# Side-chain requirements of a minibinder against a DUF1569 protein

The target was a DUF1569 domain-containing protein from Planctomycetia: MGNQAERRELTFQNLDEVVAEVERLAAGEVRTTGKHNFGQILNHLALAHDVSSGRIHAPPPPFFMRAMMPLIRRMVISTKPLKPGVKLPASGEAYFWPDKEFDIAAEVEHLKNSVEYYKTHGPLAKHPFFGKLSAEEADQLNCRHAALHLSFVHPVLSQ

The starting design was a 64-residue minibinder: SKIEDIKKSKANSRAFIELVFNFLKEELGGDDADKKIEALKKIFMKLADKYYDNLLEEEIKKEQ

Predicted structure:
């Protein structure tokens, strides 16, 4: 594909659908079209849920990102689909994308544990990046974030 | 490398600032609003540039 990585269209109504898609992709061979491989994507999504729920602490974003948080929140939480090529911000991008190899089965379990913790304990009332979010808004944020990254993961001969 | 990671983060942040302010134009668009939104975007671009250029300067010093 040209300079922009190929993405499939993907939408999740809830986190159970995210887990189901991850399990489906992990059951077979996949190829990735973005910068990160499947294991890195799984680890990243798990960390994002852990940050959202307060299971782990994220460092604060740079001050200019904090100043944009209301606009970013409105853009992310709106009902409009995120366009191909959009990257959601994360404080210290390298921090949430460890430069190492991940075992797929282990990271599927990591993500499932992170989602279960999130469902059991609920999201933080004040998200480290986005500030105050309702439980519904936090769910929407996490579903859209998962759809963005999993859109770069393609099943090989899944049919 | 750490220097390459910082350069990439700068580029990603600038691209994201562009996307956010394009979204804002969609939400608030109009001739007067577009000029103000463009001016605000330039301010945020300069802030991001200063932040990452300072990080690059510090990392380059570590290689001295």
């Amino acid at each position: 594909m040209g300079n922009q990585a190929e993405r499939r269209e993907l939408t999740f109504q809830n986190l159970d659908e995210v887990v189901a898609e991850v399990e489906r992709l992990a059951a077979g061979e996949v190829r990735t079209t973005g910068k990160h491989n499947f294991g890195q994507i799984l680890n990243h999504l798990a960390l994002a849920h852990d940050v959202s729920s307060g299971r782990i602490h994220a460092p604060p974003p740079p001050f200019f990102m904090r100043a944009m948080m209301p606009l970013i929140r409105r853009m992310v939480i709106s009902t409009k689909p995120l366009k191909p090529g959009v990257k959601l911000p994360a404080s210290g991008e390298a921090y949430f994308w460890p430069d190492k190899e991940f075992d797929i089965a282990a990271e599927v379990e990591h993500l499932k544990n992170s989602v279960e913790y999130y469902k059991t304990h609920g999201p933080l009332a004040k998200h480290p990046f986005f500030g105050k979010l309702s439980a519904e808004e936090a769910d929407q944020l996490n579903c859209r974030h998962a759809a963005l990254h999993l859109s770069f993961v393609h099943p090989v001969l899944s049919q | 490398s750490k220097i390459e990671d910082i350069k990439k983060s700068k580029a990603n942040s600038r691209a994201f600032i562009e996307l956010v302010f394009n979204f804002l134009k969609e939400e608030l668009g109009g001739d007067d609003a577009d000029k103000k939104i463009e001016a605000l975007k330039k301010i945020f671009m300069k802030l991001a540039d200063k932040y990452y250029d300072n990080l690059l300067e510090e990392e380059i010093k570590k290689e001295q």

The target site comprised a largely hydrophobic stretch from Pro62 to Met75 and a loop region leading to Ala90. In the starting design, the binder's first helix lay against target Met68, Leu71, Ile72, Arg74 and Met75, while its second covered target Pro62, Phe63, Phe64, Ala67 and Met68.

All structures were computed, and each swap's effect was inferred from how a prediction model scored the interface, not from measurement. Each candidate was built on the baseline, the best design so far. Swapped residues always belong to the binder.

## 1. Phe44 to Val, Leu47 to Ile, Ala48 to Asp

These swaps were predicted to be strongly deleterious. The original residues had all touched target Phe64, and the candidate could not be placed reliably. Losing a ring and putting a charge beside a hydrophobic patch were plausible causes, though neither was isolated.

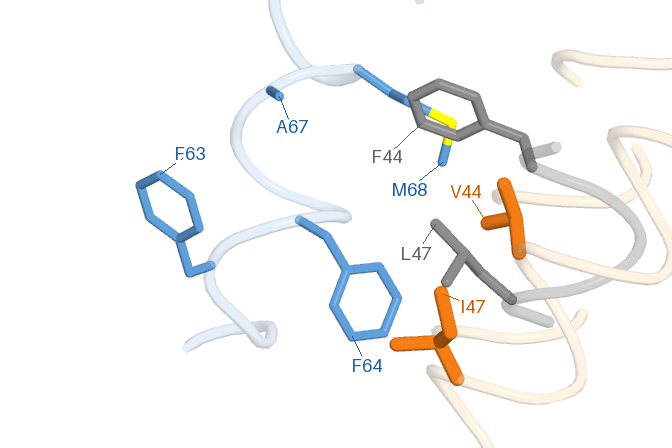
Phe44 to Val and Leu47 to Ile near target Phe63, Phe64, Ala67 and Met68, with old side chains gray, new ones orange and target residues blue. Here and below, any dashes link polar atoms that lie close in one sampled model; only those that persist from model to model count as bonds in the text.

## 2. Phe16 to Leu, Phe44 to Asn

This pair was inferior by the score. Phe16 had contacted target Ile72 and Met75, and Phe44 had covered target Phe64, Ala67 and Met68. Polar asparagine would suit that surface poorly, but both rings went together and the resulting pose was uncertain.

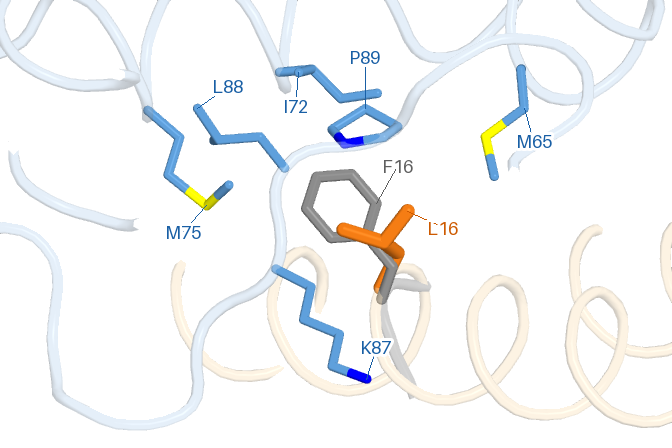
Phe16 to Leu, overlaid on the earlier pose, near target Met65, Ile72 and Met75.

## 3. Glu18 to Asn, Leu55 to Gln

A large predicted gain made this candidate the baseline. Neither position touched the target consistently before or after, so direct contacts did not explain it. Elsewhere, binder Ser9 gained a hydrogen bond to the backbone of target Ala90, binder Phe16 reached target Val86, and binder Phe21 met target Leu71.

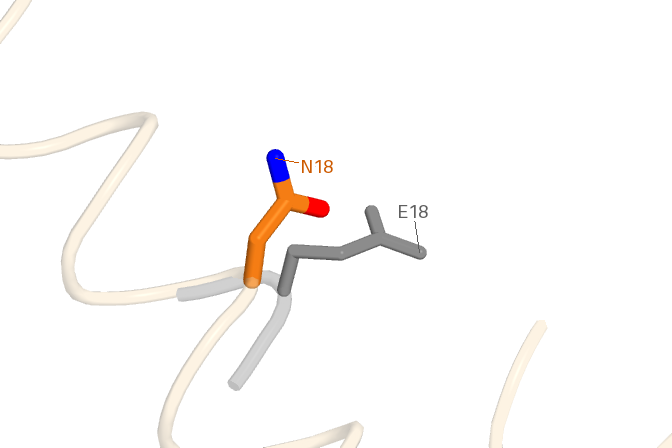
Glu18 to Asn, with no target residue close enough to draw.

## 4. Phe23 to Leu

This swap was predicted to diminish binding sharply. The first-helix ring had rested against target Arg74 and Met75, and leucine yielded no dependable pose. Hydrophobicity alone seemed insufficient, perhaps because a flat aromatic face suits arginine and methionine better.

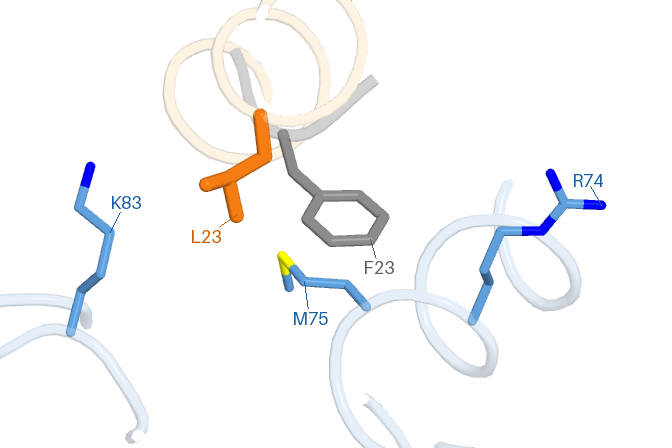
Phe23 to Leu, overlaid on the earlier pose, near target Arg74 and Met75.

## 5. Phe44 to Lys

Lysine brought a large predicted loss. In this baseline Phe44 lay against target Ala67 and Met68, and without it the placement became uncertain. Together with the valine and asparagine candidates, this suggested that the nonpolar patch favored a bulky hydrophobic partner.

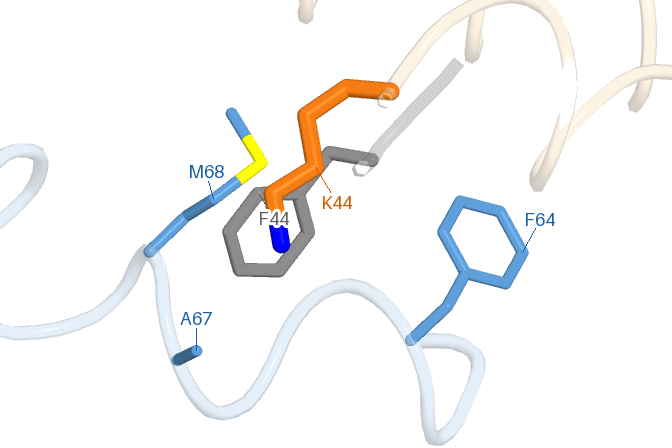
Phe44 to Lys near target Phe64, Ala67 and Met68.

## 6. Asn12 to Arg

Arginine was predicted to be deleterious. Asn12 had touched target Lys87; its replacement reached target Ala90 and formed a salt bridge with target Glu93, but brought positive charge close to Lys87. Binder Ser9 lost its hydrogen bond, and binder Phe16 lost target Val86. These costs apparently outweighed both the new bridge and another between binder Glu27 and target Arg74.

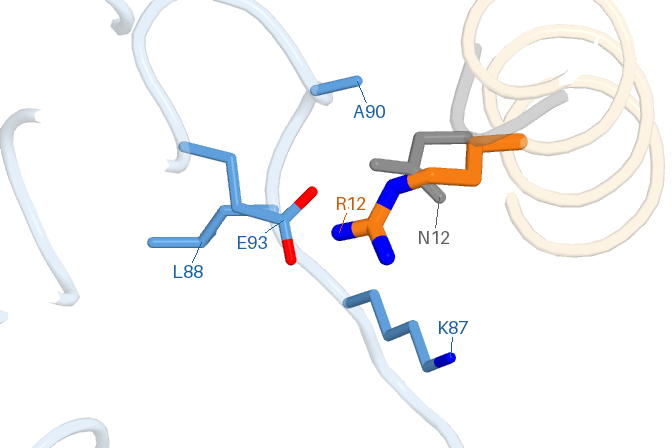
Asn12 to Arg near target Lys87, Leu88, Ala90 and Glu93.

## 7. Tyr51 to Val

The candidate was far inferior by the score. From the second helix, Tyr51 had spanned target Pro62, Phe63 and Phe64. Valine, which gave no trustworthy pose, was probably too short to cover those three rings.

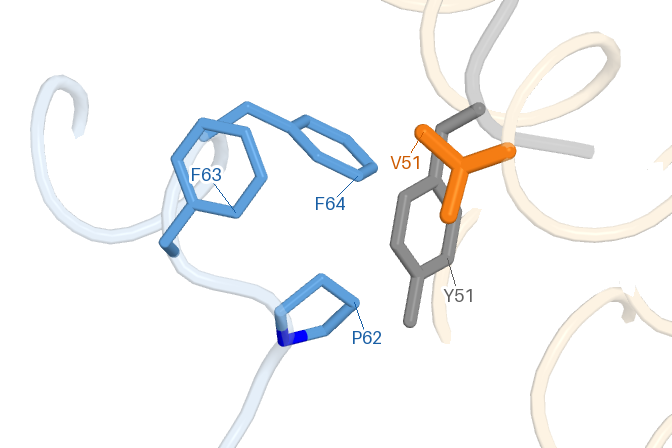
Tyr51 to Val near target Pro62, Phe63 and Phe64.

## 8. Leu47 to Tyr

Predicted binding fell steeply with this swap. Leu47 had touched target Phe63, and the tyrosine variant could not be positioned with confidence. Although an aromatic neighbor can suit phenylalanine, there may have been too little room here.

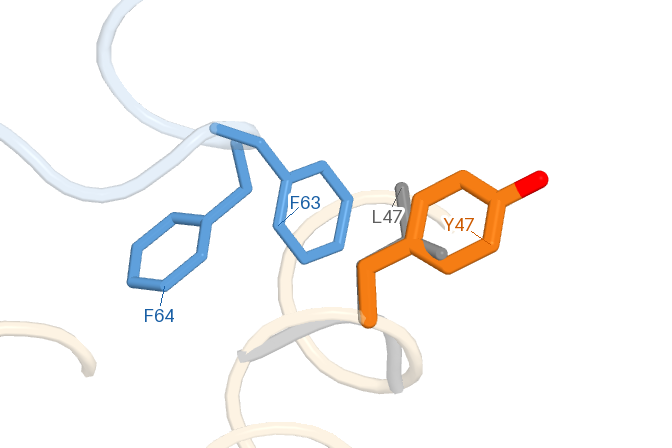
Leu47 to Tyr, overlaid on the earlier pose, near target Phe63 and Phe64.

## 9. Ser9 to Arg

This change was predicted to be highly deleterious. Serine had nestled against target Ala90 and hydrogen-bonded to its backbone, whereas arginine made no lasting contact. Binder Phe16 also lost target Val86, although binder Phe44 regained target Phe64. A short hydroxyl side chain appeared better suited to this close approach.

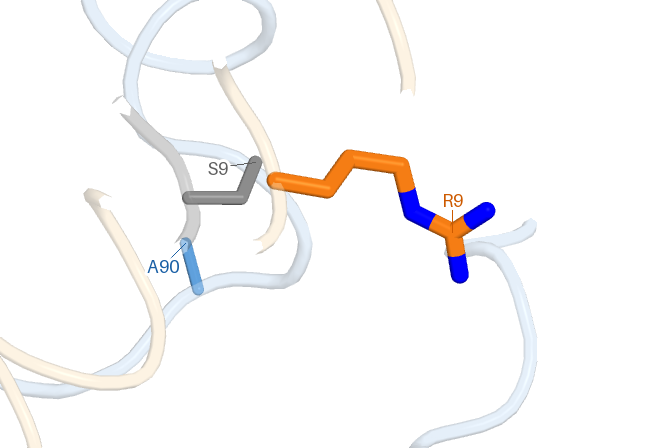
Ser9 to Arg near target Ala90.

## 10. Ile17 to Ala, Leu19 to Phe, Leu24 to Phe

Together these swaps produced a large predicted loss. Ile17 had contacted target Phe64 and Met68, Leu19 target Met75 and Val86, and Leu24 target Leu71. The unreliable pose could not distinguish a cavity left by alanine from crowding by either ring.

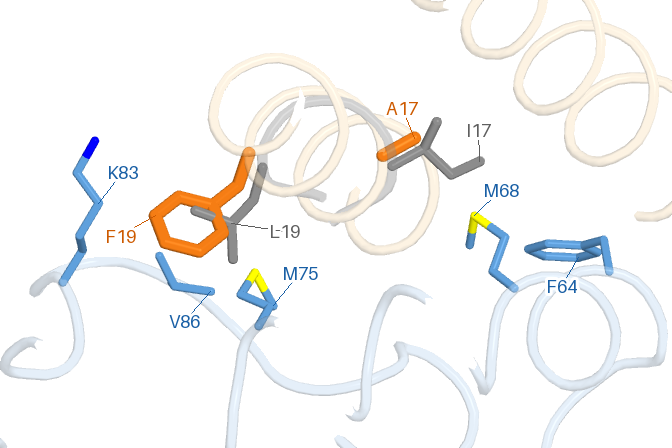
Leu19 to Phe and Ile17 to Ala, overlaid on the earlier pose, near target Phe64, Met68, Met75 and Val86.

## 11. Ser9 to Ala, Leu19 to Phe, Val20 to Ile

This combination was predicted to diminish binding greatly. It removed the hydroxyl that bonded to target Ala90 and enlarged two residues beside target Met75, with Val20 also adjoining target Leu71. Any of these might have contributed, and no clear arrangement emerged.

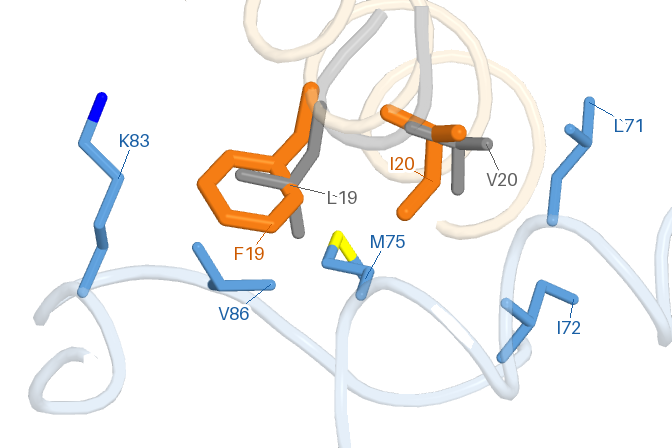
Leu19 to Phe and Val20 to Ile, overlaid on the earlier pose, near target Leu71, Met75 and Val86.

## 12. Asn12 to Ser, Ser13 to Thr

Though chemically modest, the pair was much inferior by the score. Asn12 had met target Lys87, and Ser13 target Phe64. Shortening one or branching the other may have disturbed the fit, but the pose was too doubtful to tell.

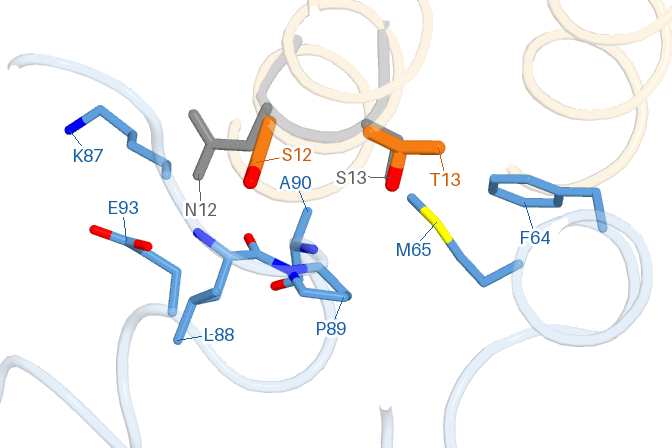
Asn12 to Ser and Ser13 to Thr, overlaid on the earlier pose, near target Phe64, Lys87 and Leu88.

## 13. Lys8 to Ala, Glu26 to His, Tyr52 to Lys

A large predicted loss followed. Lys8 had no persistent partner, Glu26 only grazed target Lys80 and Lys83, and Tyr52 leaned on target Phe64. Trading that ring for a charge was one possible cause, but the swaps were not separated and the placement was unresolved.

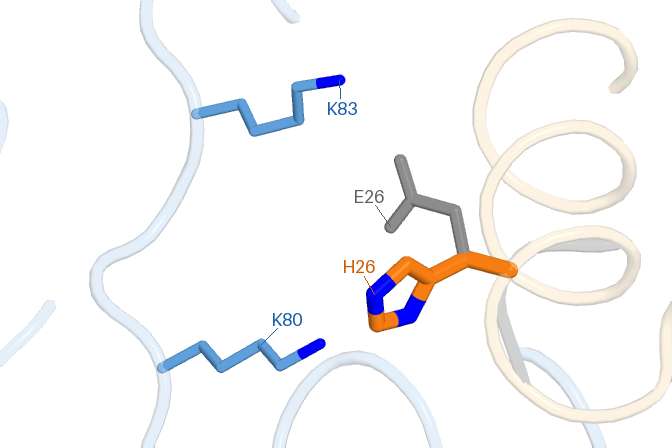
Glu26 to His, overlaid on the earlier pose, near target Lys80 and Lys83.

## 14. Phe23 to Ser, Leu47 to Ile

These swaps were predicted to be severely deleterious. They removed the ring from target Arg74 and Met75 and altered the branching beside target Phe63, leaving no credible pose. The result agreed with candidate 4, although isoleucine's share remained unknown.

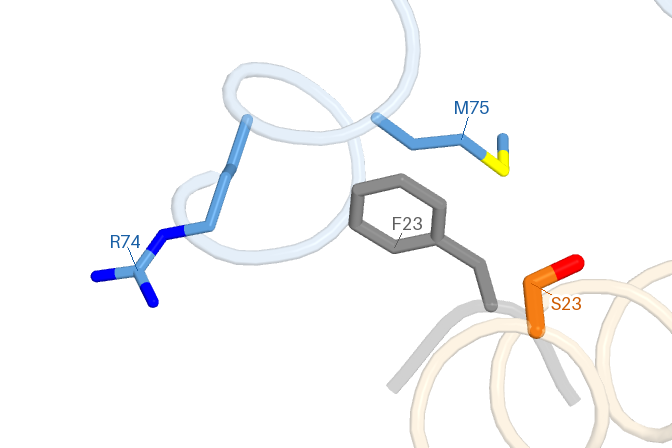
Phe23 to Ser, overlaid on the earlier pose, near target Arg74 and Met75.

## 15. Phe16 to Leu

On its own, this swap was predicted to boost binding, and it entered the baseline. Phenylalanine had touched target Met65, Ile72, Met75, Val86 and Pro89; leucine touched target Met68 instead. Binder Leu19 lost target Val86, but binder Asp5 reached target Ala90, Ser9 met target Pro89, and Asn12 hydrogen-bonded to the backbone of target Leu88.

The smaller residue may have let the helix settle against the loop. This pointed toward Asn44 as the liability in candidate 2, although the backgrounds differed.

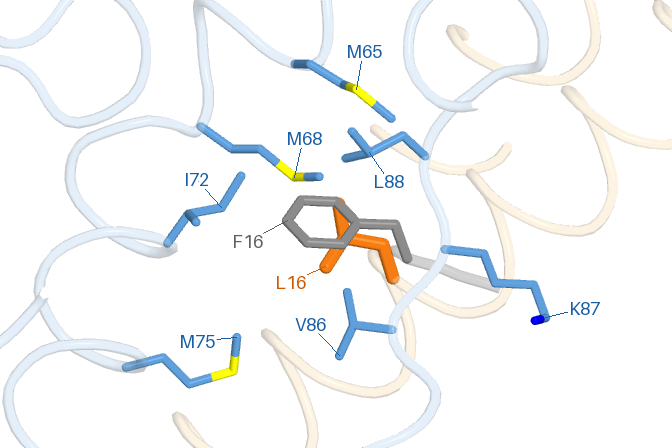
Phe16 to Leu near target Met65, Met68, Ile72, Met75 and Val86.

## 16. Lys8 to Glu

The charge reversal caused a large predicted loss. Neither residue held a steady target contact, though binder Asn12 stopped resting against target Leu88. Contacts did little to explain so large an effect; altered electrostatics was one possibility.

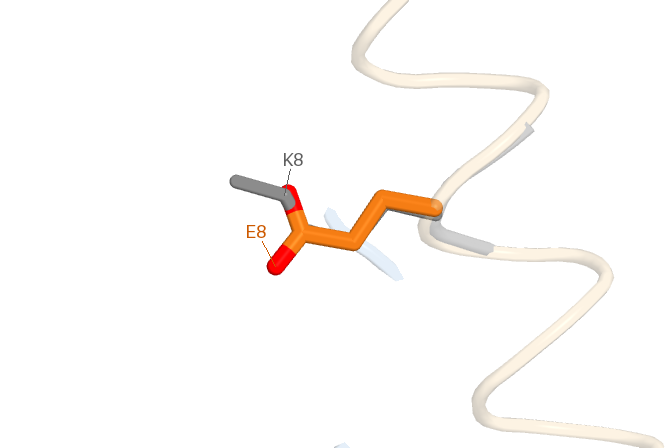
Lys8 to Glu, with no target residue close enough to draw.

## 17. Leu19 to Lys, Asp34 to Asn, Asn54 to Asp

This candidate was superior by the score and became the baseline. Leu19 had touched target Met75, whereas lysine lay against target Val86, presumably through its nonpolar stem. Positions 34 and 54, in the second helix, had no regular target contact before or after. No swap could be credited individually.

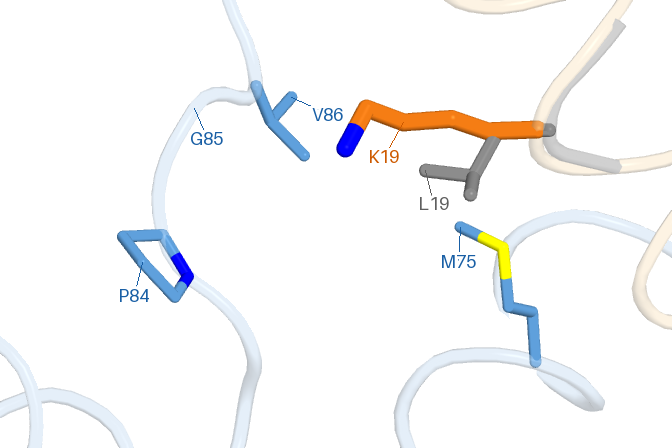
Leu19 to Lys near target Met75, Pro84, Gly85 and Val86.

## 18. Leu47 to Ala

Alanine was predicted to be roughly neutral and was not kept. Leucine had contacted target Phe63 and Phe64, while alanine retained only Phe63. The position thus seemed to tolerate less bulk more readily than tyrosine's extra bulk.

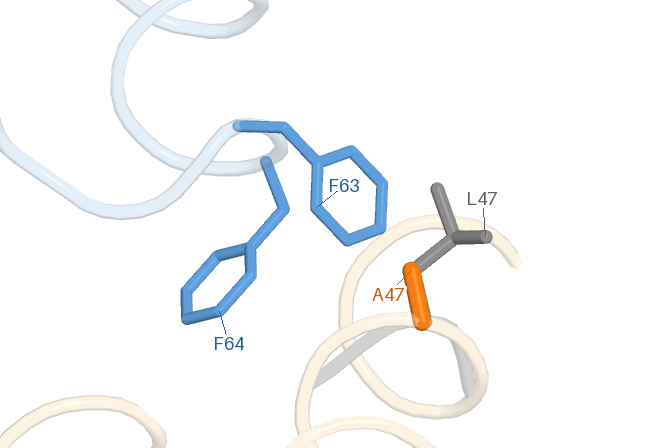
Leu47 to Ala near target Phe63 and Phe64.

## The final design and the target's preferences

Candidate 17 was the best overall, far superior to the start by the score and with a confidently predicted interface: SKIEDIKKSKANSRALINKVFNFLKEELGGDDANKKIEALKKIFMKLADKYYDDQLEEEIKKEQ

It retained the swaps Phe16 to Leu, Glu18 to Asn, Leu19 to Lys, Asp34 to Asn, Asn54 to Asp and Leu55 to Gln.

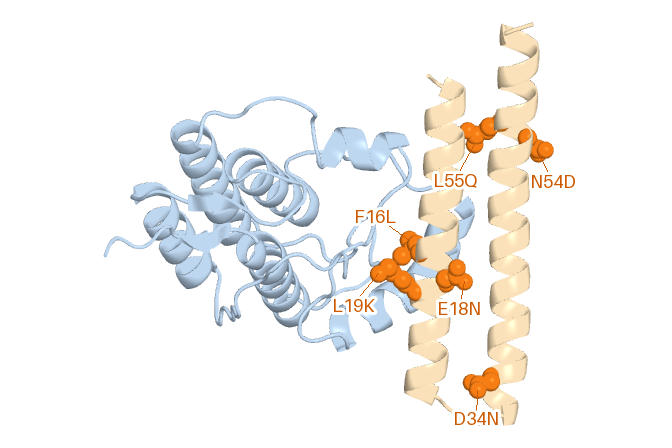
The final complex, with the target pale blue, the binder pale orange and side chains differing from the start as orange spheres.

The predictions favored three binder aromatics: Phe23 against target Arg74 and Met75, Phe44 over target Phe64, Ala67 and Met68, and Tyr51 across target Pro62 to Phe64. Binder Ile17, Val20, Leu24, Ala48 and Tyr52 extended the hydrophobic face, though they were only changed in combinations, and binder Glu27 formed a salt bridge with target Arg74. Near the loop, the predictions favored compact polar binder residues, Ser9 and Asn12, bonded to the target backbone at Ala90 and Leu88. Leucine was preferred to phenylalanine at binder position 16, and leucine or alanine served at 47.

On the binder, the predictions argued against smaller or charged replacements for the three aromatics, arginine at 9 or 12, tyrosine at 47 and glutamate at 8.